Engineer: The target is a NIPSNAP domain-containing protein from Mycobacteriales: MSIQREYPASGAREYRGAPGHREIAPPPTRSPPTFGYMDDRTLYIIDRVVLKPGTARAFLDAYLTGYVPGARERGLTLERILVSPPVWIEGEPNTVTATWTVRGPSEWWAAAVRGRHDPGPARWWESMAPMIAERSRSTAAHHEDVAGLCDV

The starting design is an 81-residue minibinder: DQINPLLYFMILQRAGIPVKEIDEFLLELKKAWPKMPKKDRERVRQLMKEILKIVNAGGGDAREKSRKVLAKIKEIIKKYQ

Backbone model:
């Protein structure tokens, strides 16, 4: 646990681990992908970024242009970005909350590994550090999905 | 049928295992899983449930106990590398 936890999306550096995960067992089914398969449950990855006074607009512009495209390439879908308070006031901080989705635990982990092993996200966050008062990342699910996600 | 890497990640992180080590473990488990017979897959699940119980009970030795159980899982994985 750390204040700057970059998992699932941002690792400090790309770690390639052992190669050889090219052998993925094919689905046994010949029919179309089934709905409701456990791995399809939506997981949310929530970045909460508290910006220093007067910096949130510049941060948001940099996020949209410099962070968002890479996150999409890693498999994340941008659901929304919210700014609170919803106005730019020079002497006041804003919190930017970005919510991303992935479809299921396997895609969650794959995106996290890509982010941890790619130096780009870590460098990007480091370059933004002068603007950031604090930030955190959490993983969430719809409350109805949690029981199924707990099946070991 | 398939492992749940989110759940396994969360259990091991709660057990105090460093993220880099968790990623390495999950990668090796993912590679071994298709080759692993049902008996060994169930043994891995049992051992992960043991780690979860250790984490839920807490205590100052939870990390050490969890690592011992994790080592047993790694021995199973080695059979299929």
């Amino acid at each position: 646990m750390s204040i700057q936890r970059e998992y699932p999306a941002s690792g400090a550096r790309e770690y390639r681990g052992a190669p050889g995960h090219r052998e993925i067992a094919p689905p046994p089914t010949r029919s179309p992908p089934t709905f409701g398969y456990m791995d399809d449950r939506t997981l949310y990855i929530i970045d909460r970024v508290v910006l220093k006074p007067g910096t949130a607009r510049a941060f948001l512009d940099a996020y949209l242009t410099g962070y968002v495209p890479g996150a999409r390439e890693r498999g994340l879908t941008l659901e929304r970005i919210l700014v609170s308070p919803p106005v730019w006031i020079e002497g006041e901080p804003n919190t930017v909350t970005a919510t991303w989705t992935v479809r299921g635990p396997s895609e969650w982990w794959a995106a996290a590994v890509r982010g941890r092993h790619d130096p780009g996200p870590a460098r990007w966050w480091e370059s933004m550090a002068p603007m950031i008062a604090e930030r955190s990342r959490s993983t969430a699910a719809h409350h109805e999905d949690v029981a199924g996600l707990c099946d070991v | 049928d398939q492992i749940n890497p989110l759940l396994y990640f969360m259990i091991l992180q709660r057990a105090g295992i460093p993220v880099k080590e968790i990623d390495e473990f999950l990668l090796e488990l993912k590679k071994a899983w298709p080759k692993m017979p049902k008996k060994d897959r169930e043994r891995v699940r049992q051992l992960m449930k043991e780690i979860l119980k250790i984490v839920n009970a807490g205590g100052g030795d939870a990390r050490e106990k969890s690592r011992k159980v994790l080592a047993k899982i790694k021995e199973i994985i080695k059979k299929y590398q």

How does it sit?

Analyst: The binder's first helix lies against target Leu43, Pro105, Trp108 and Trp109 and reaches the target's tail, which ends at Val152. Its second helix meets target Trp109 and Arg116, and its third touches Val152. All structures and binding effects here are computed, not measured.

Engineer: What does L26Y do? Binder Leu26, in helix 2, rests against target Trp109.

Analyst: It is predicted to impair binding. Tyrosine still meets Trp109, and binder Asp23 adds contact there, so the contacts don't explain the loss.

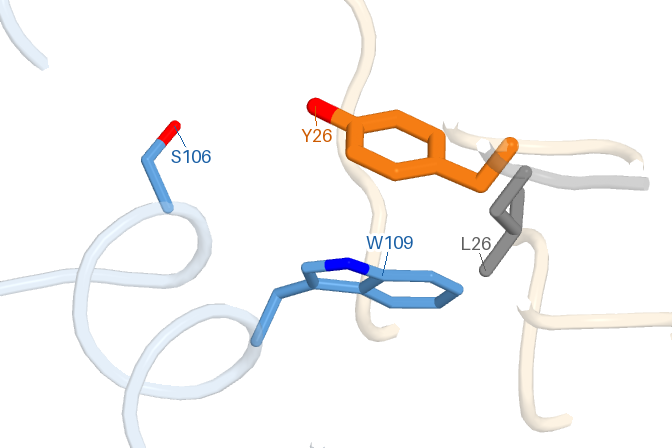
L26Y beside target Ser106 and Trp109, with the old side chain gray, the new one orange and target residues blue. Dashes in these pictures mark polar contacts in a single prediction; only those that persist from model to model count as bonds in the text.

Engineer: And L27I next door, where leucine only grazes target Trp109?

Analyst: Predicted binding is unchanged. Isoleucine makes fuller contact with Trp109 in a shifted pose, to no evident advantage.

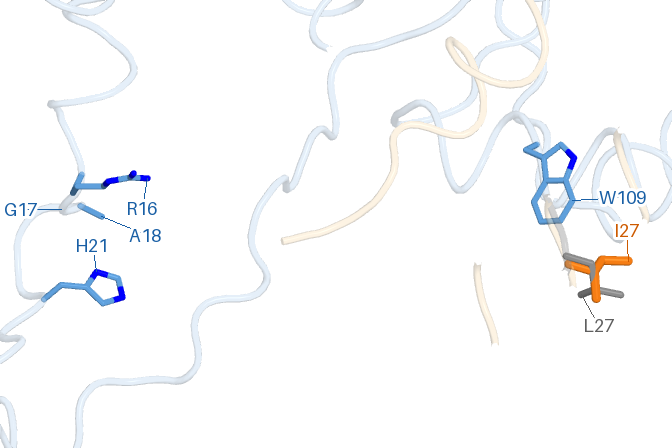
L27I with target Arg16, His21 and Trp109.

Engineer: What about L6Q+L26W? Leu6, in helix 1, nestles among target Leu43, Pro105 and Trp108, while Leu26 meets Trp109.

Analyst: That brings a large predicted loss, and the binder cannot be placed reliably. A polar amide may suit that greasy patch poorly, or tryptophan may be too bulky; this round cannot separate them.

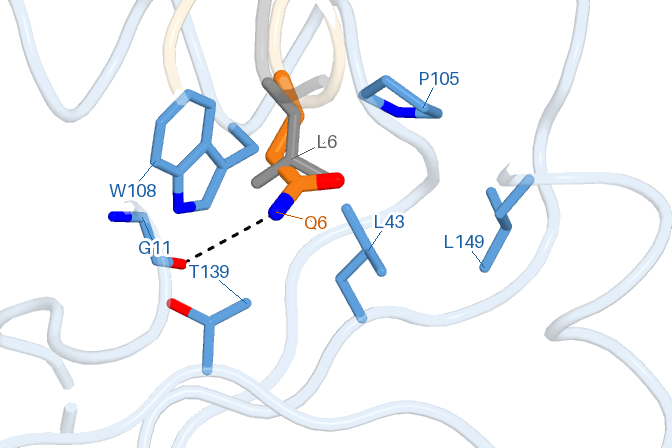
L6Q among target Leu43, Pro105 and Trp108.

Engineer: How does L6M+E28D fare? It changes the same Leu6, plus Glu28 in helix 2, which has no stable target contact.

Analyst: Predicted binding is improved, and this becomes the current lead. Met6 keeps leucine's three partners and adds target Leu149, while Asp28 stays off the interface. A longer, flexible hydrophobic chain plausibly fills the patch better, though neither substitution is tested alone.

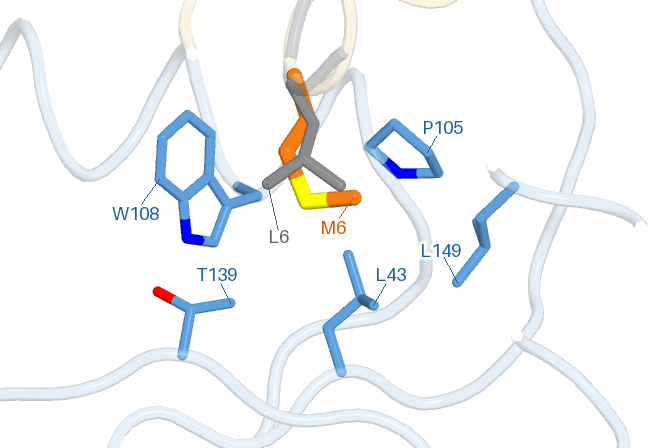
L6M among target Leu43, Pro105, Trp108 and Leu149.

Engineer: On that lead, what does L26I do at the contact with target Trp109?

Analyst: It is predicted to be neutral. The pose moves, isoleucine keeps Trp109, binder Phe9 and Lys30 join it, and binder Met10 meets target Trp108. Position 26 may accept aliphatic chains more readily than large rings.

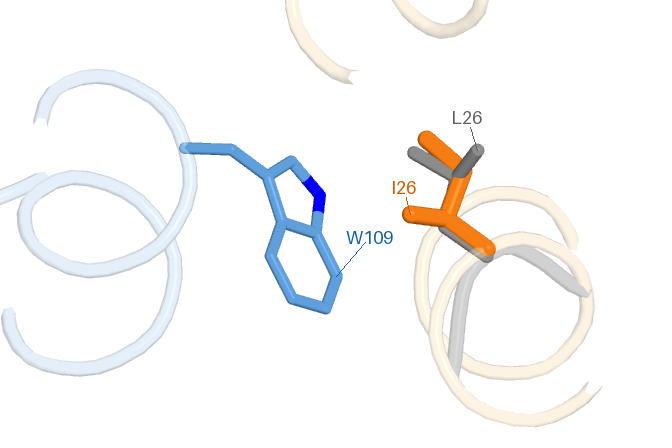
L26I beside target Trp109, with the old binder overlaid on the new pose.

Engineer: And Q2M+L7M? Gln2, in the opening loop, hydrogen-bonds to target Gly36's backbone and touches Tyr37. Leu7, in helix 1, lies along target Cys150, Asp151 and Val152.

Analyst: There is no predicted change. Met2 keeps only Tyr37, and Met7 drops Asp151. New contacts elsewhere, including a hydrogen bond from binder Asn4 to Asp151's backbone, may compensate.

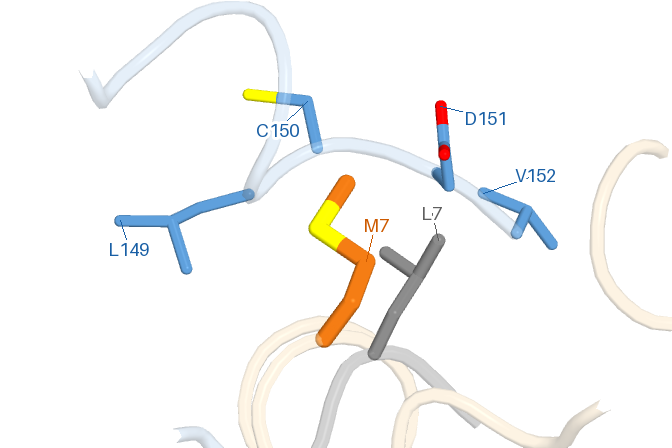
L7M along target Leu149 through Val152.

Engineer: What about Q2L+N4E? Besides that Gln2, it changes loop residue Asn4, which touches target Tyr37 and Pro105 and hydrogen-bonds to Leu149's backbone.

Analyst: Predicted binding is sharply reduced. In a shifted pose, Leu2 has no stable partner and Glu4 forms a salt bridge with target Arg41. Glutamate cannot donate a hydrogen bond as asparagine does, which may matter, but Q2L could contribute.

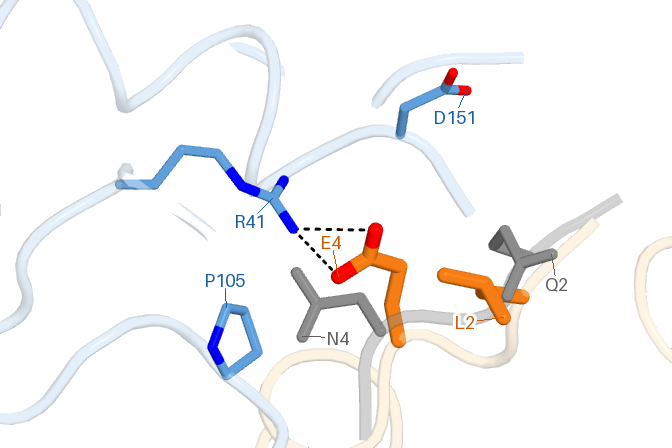
Q2L+N4E with target Arg41, Pro105 and Asp151, the old binder overlaid on the new pose.

Engineer: How about P5Y+M10F in helix 1? Pro5 touches target Pro105, Ser106 and Trp109, and Met10 touches target Thr139.

Analyst: The pair is predicted to be neutral. The binder repositions, with Tyr5 giving up Pro105 and Phe10 adding target Trp108. Both may matter little, or their effects may cancel.

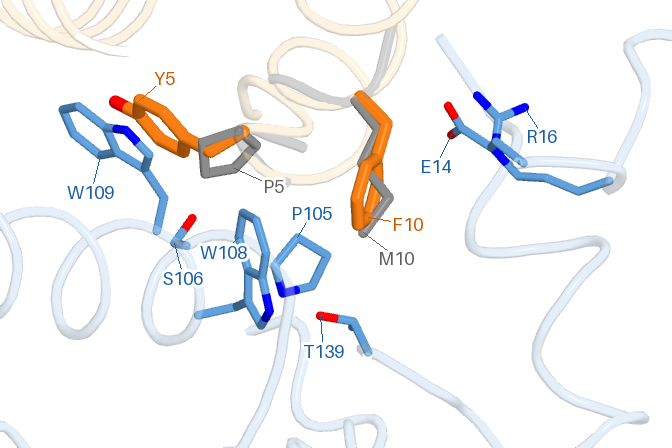
P5Y+M10F with target Ser106, Trp108, Trp109 and Thr139, the old binder overlaid on the new pose.

Engineer: And I3W+L7H? Loop residue Ile3 brushes target Phe35 and Tyr37, and Leu7 lines the target's tail.

Analyst: A predicted loss follows. Trp3 finds no lasting contact. His7 hydrogen-bonds to the backbone of target Cys150 and Asp151 but leaves Val152. Those bonds may not repay the lost hydrophobic contact, although the tryptophan could also be responsible.

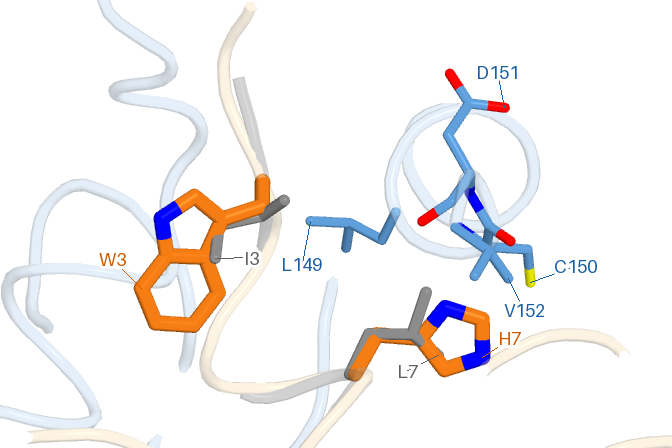
I3W+L7H with target Leu149 through Val152, the old binder overlaid on the new pose.

Engineer: What does K30H do? Lys30, in helix 2, leans on target Thr34 and Phe35.

Analyst: Predicted binding stays about level. Histidine keeps both, adds target Pro33 and hydrogen-bonds to Thr34's backbone, so extra contacts need not mean a better design.

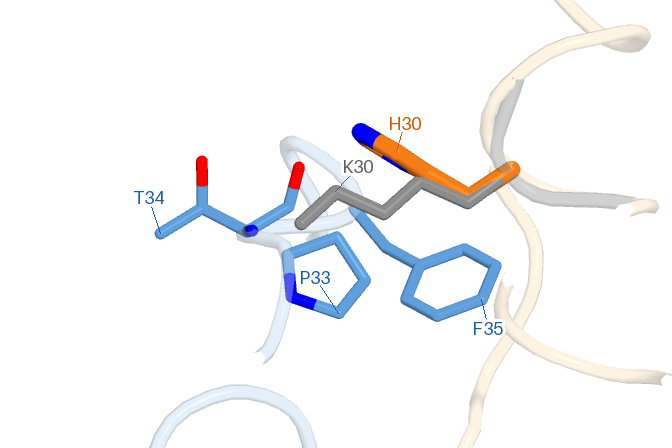
K30H beside target Pro33, Thr34 and Phe35, the old binder overlaid on the new pose.

Engineer: And F9M+R45Y? Phe9, in helix 1, sits against target Trp108 and Arg116, while Arg45, in helix 3, skims target Val152.

Analyst: Together they are predicted to be strongly deleterious. Met9 retains Trp108 but loses Arg116, and Tyr45 still only skims Val152. An aromatic face may suit the target's arginine better, but the substitutions are confounded.

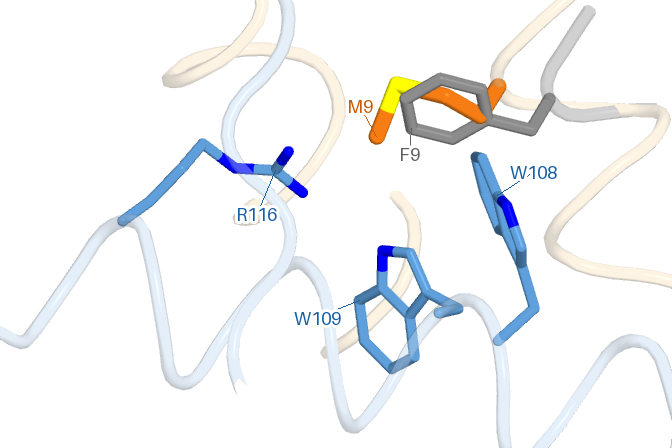
F9M beside target Trp108, Trp109 and Arg116.

Engineer: What about N4Q+K30D? Asn4 meets target Tyr37, Pro105 and Leu149, and Lys30 meets target Thr34 and Phe35.

Analyst: Predicted binding is reduced. Gln4 preserves the backbone hydrogen bond but loses Tyr37, while Asp30 hydrogen-bonds to Thr34 and still touches Phe35. Either the longer amide or the charge reversal could be the cost.

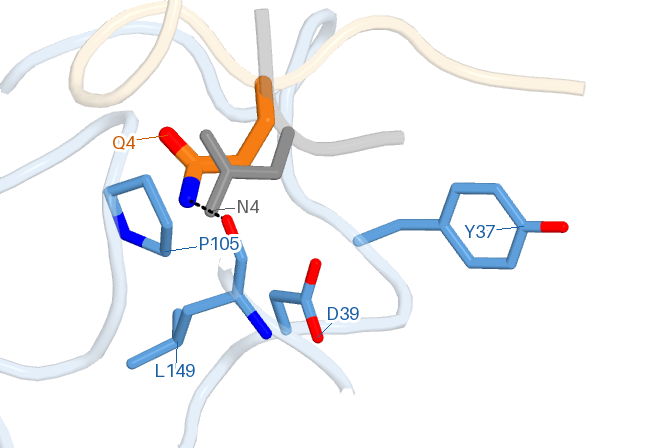
N4Q with target Tyr37, Pro105 and Leu149.

Engineer: How does P5F fare, replacing the proline against target Pro105, Ser106 and Trp109?

Analyst: It gives a predicted gain and joins L6M+E28D in the current lead. Phe5 keeps Ser106 and Trp109, the pose adjusts, and binder Asn4 gains a hydrogen bond to target Asp151's backbone. The ring may seat well against Trp109. Tyrosine made similar contacts without a gain, so its hydroxyl or the accompanying M10F may have offset the benefit.

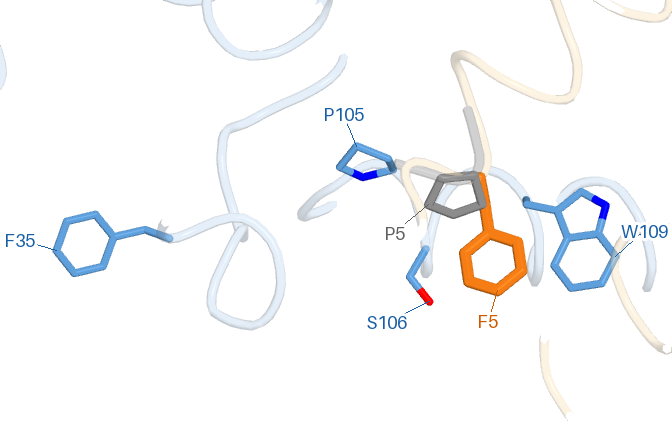
P5F with target Phe35, Pro105, Ser106 and Trp109.

Engineer: What about R45Y alone? In this lead, Arg45 rests against target Val152.

Analyst: It is predicted to impair binding. Tyrosine also contacts Val152, so the cause is unclear. The loss is smaller than with F9M+R45Y, suggesting F9M contributed there, although the lead differs.

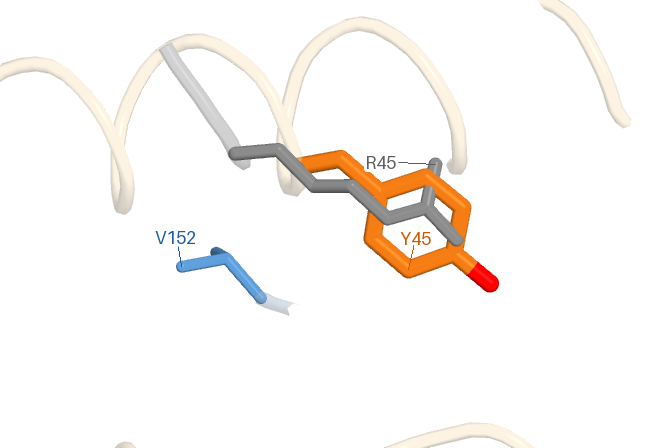
R45Y beside target Val152.

Engineer: And Y8R+F9Y in helix 1? Tyr8 touches target Val152, and Phe9 touches target Trp108 and Arg116.

Analyst: Predicted binding is essentially unchanged. Both positions keep their partners in an altered pose, binder Ile11 reaches Val152, and binder Arg45 hydrogen-bonds to its backbone. This fits a preference for a ring at position 9.

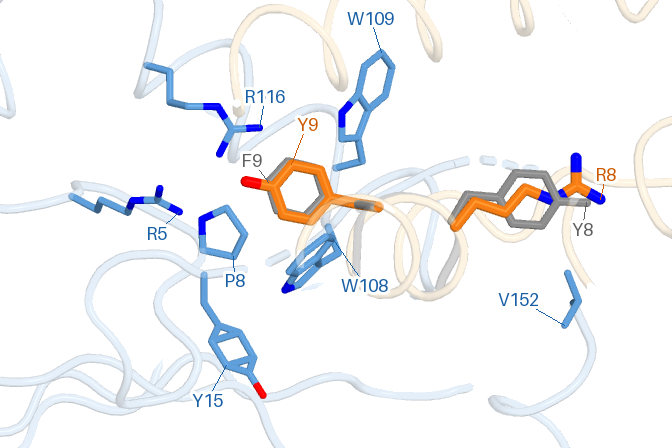
Y8R+F9Y with target Trp108, Arg116 and Val152, the old binder overlaid on the new pose.

Engineer: How about L27H+K49R? Leu27 grazes target Trp109, and Lys49, in helix 3, contacts target Val152.

Analyst: This round is predicted to be neutral. Both contacts persist, though binder Met6 loses target Leu149, which cautions against treating that contact as essential.

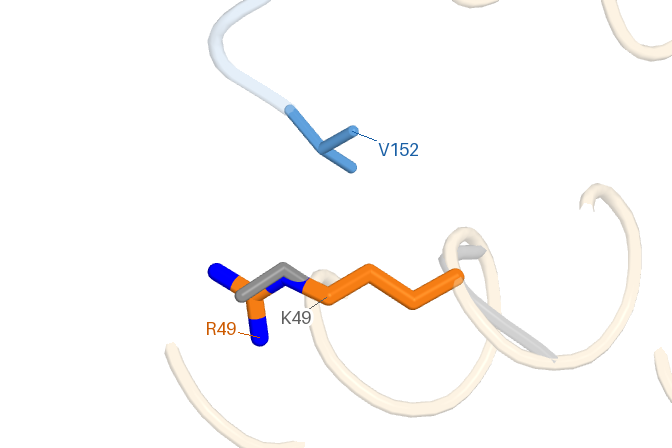
K49R beside target Val152, the old binder overlaid on the new pose.

Engineer: What does L7I do? Leu7 now lies against target Cys150 and Val152.

Analyst: The substitution is predicted to be deleterious. Isoleucine keeps both partners and binder Ile11 gains Val152, so lost contacts are not the explanation. Branching near the backbone may fit this helix position less well than leucine or methionine does.

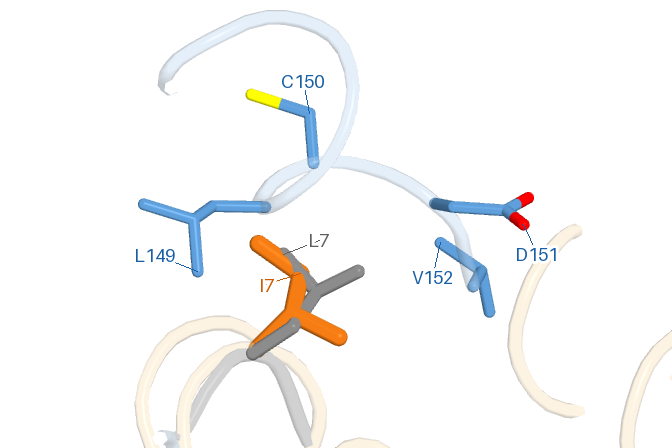
L7I along target Leu149 through Val152, the old binder overlaid on the new pose.

Engineer: And R45K, at the arginine against target Val152?

Analyst: Predicted binding holds steady, so the current lead stays. Lysine maintains the contact. Given tyrosine's result, a flexible, positive chain may suit this spot near the target's C-terminus.

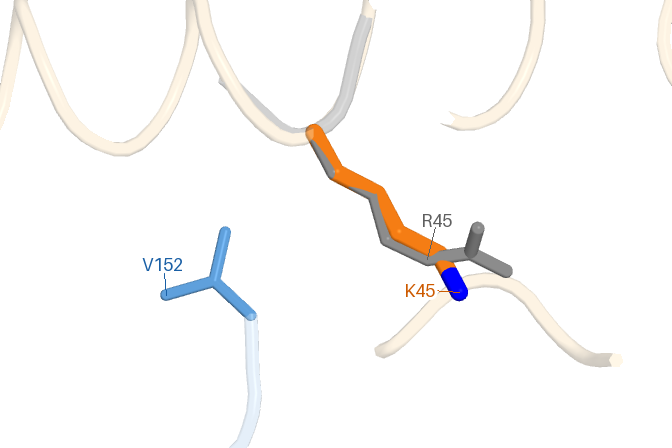
R45K beside target Val152.

Engineer: Which design is best overall?

Analyst: The one carrying P5F+L6M+E28D, with a large predicted gain over the start and a confidently modelled interface: DQINFMLYFMILQRAGIPVKEIDEFLLDLKKAWPKMPKKDRERVRQLMKEILKIVNAGGGDAREKSRKVLAKIKEIIKKYQ

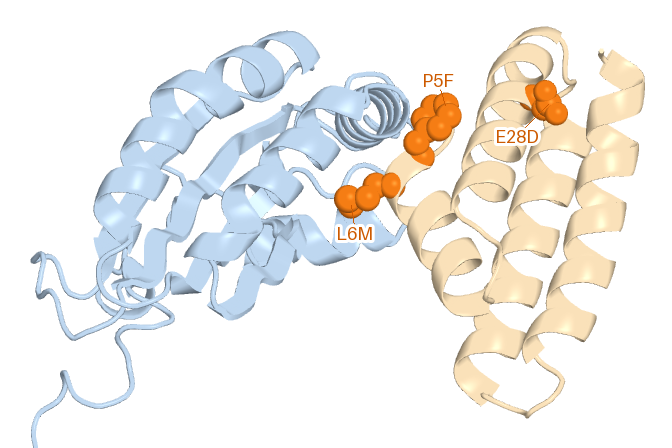
The final complex, with the target pale blue, the binder pale orange and side chains that differ from the start as orange spheres.

Engineer: What does this target want from a binder?

Analyst: The predictions favor a hydrophobic face on helix 1: phenylalanine at 5 against target Trp109, methionine at 6 among target Leu43, Pro105 and Trp108, leucine or perhaps methionine at 7 along the target's tail, and an aromatic ring at 9 against target Trp108 and Arg116. They also favor keeping binder Asn4, whose short amide bonds to the tail's backbone.

In helix 2, leucine or isoleucine at 26 covers target Trp109. Binder Asp23 bonds to Trp109 and Arg116, though it is never varied. In helix 3, arginine or lysine serves at 45 and 49 beside target Val152.

The predictions disfavor tyrosine at binder positions 26 and 45 and isoleucine at 7. Less certainly, since they appear only in pairs, they also argue against glutamine at 6, histidine at 7, methionine at 9, and glutamate or glutamine at 4.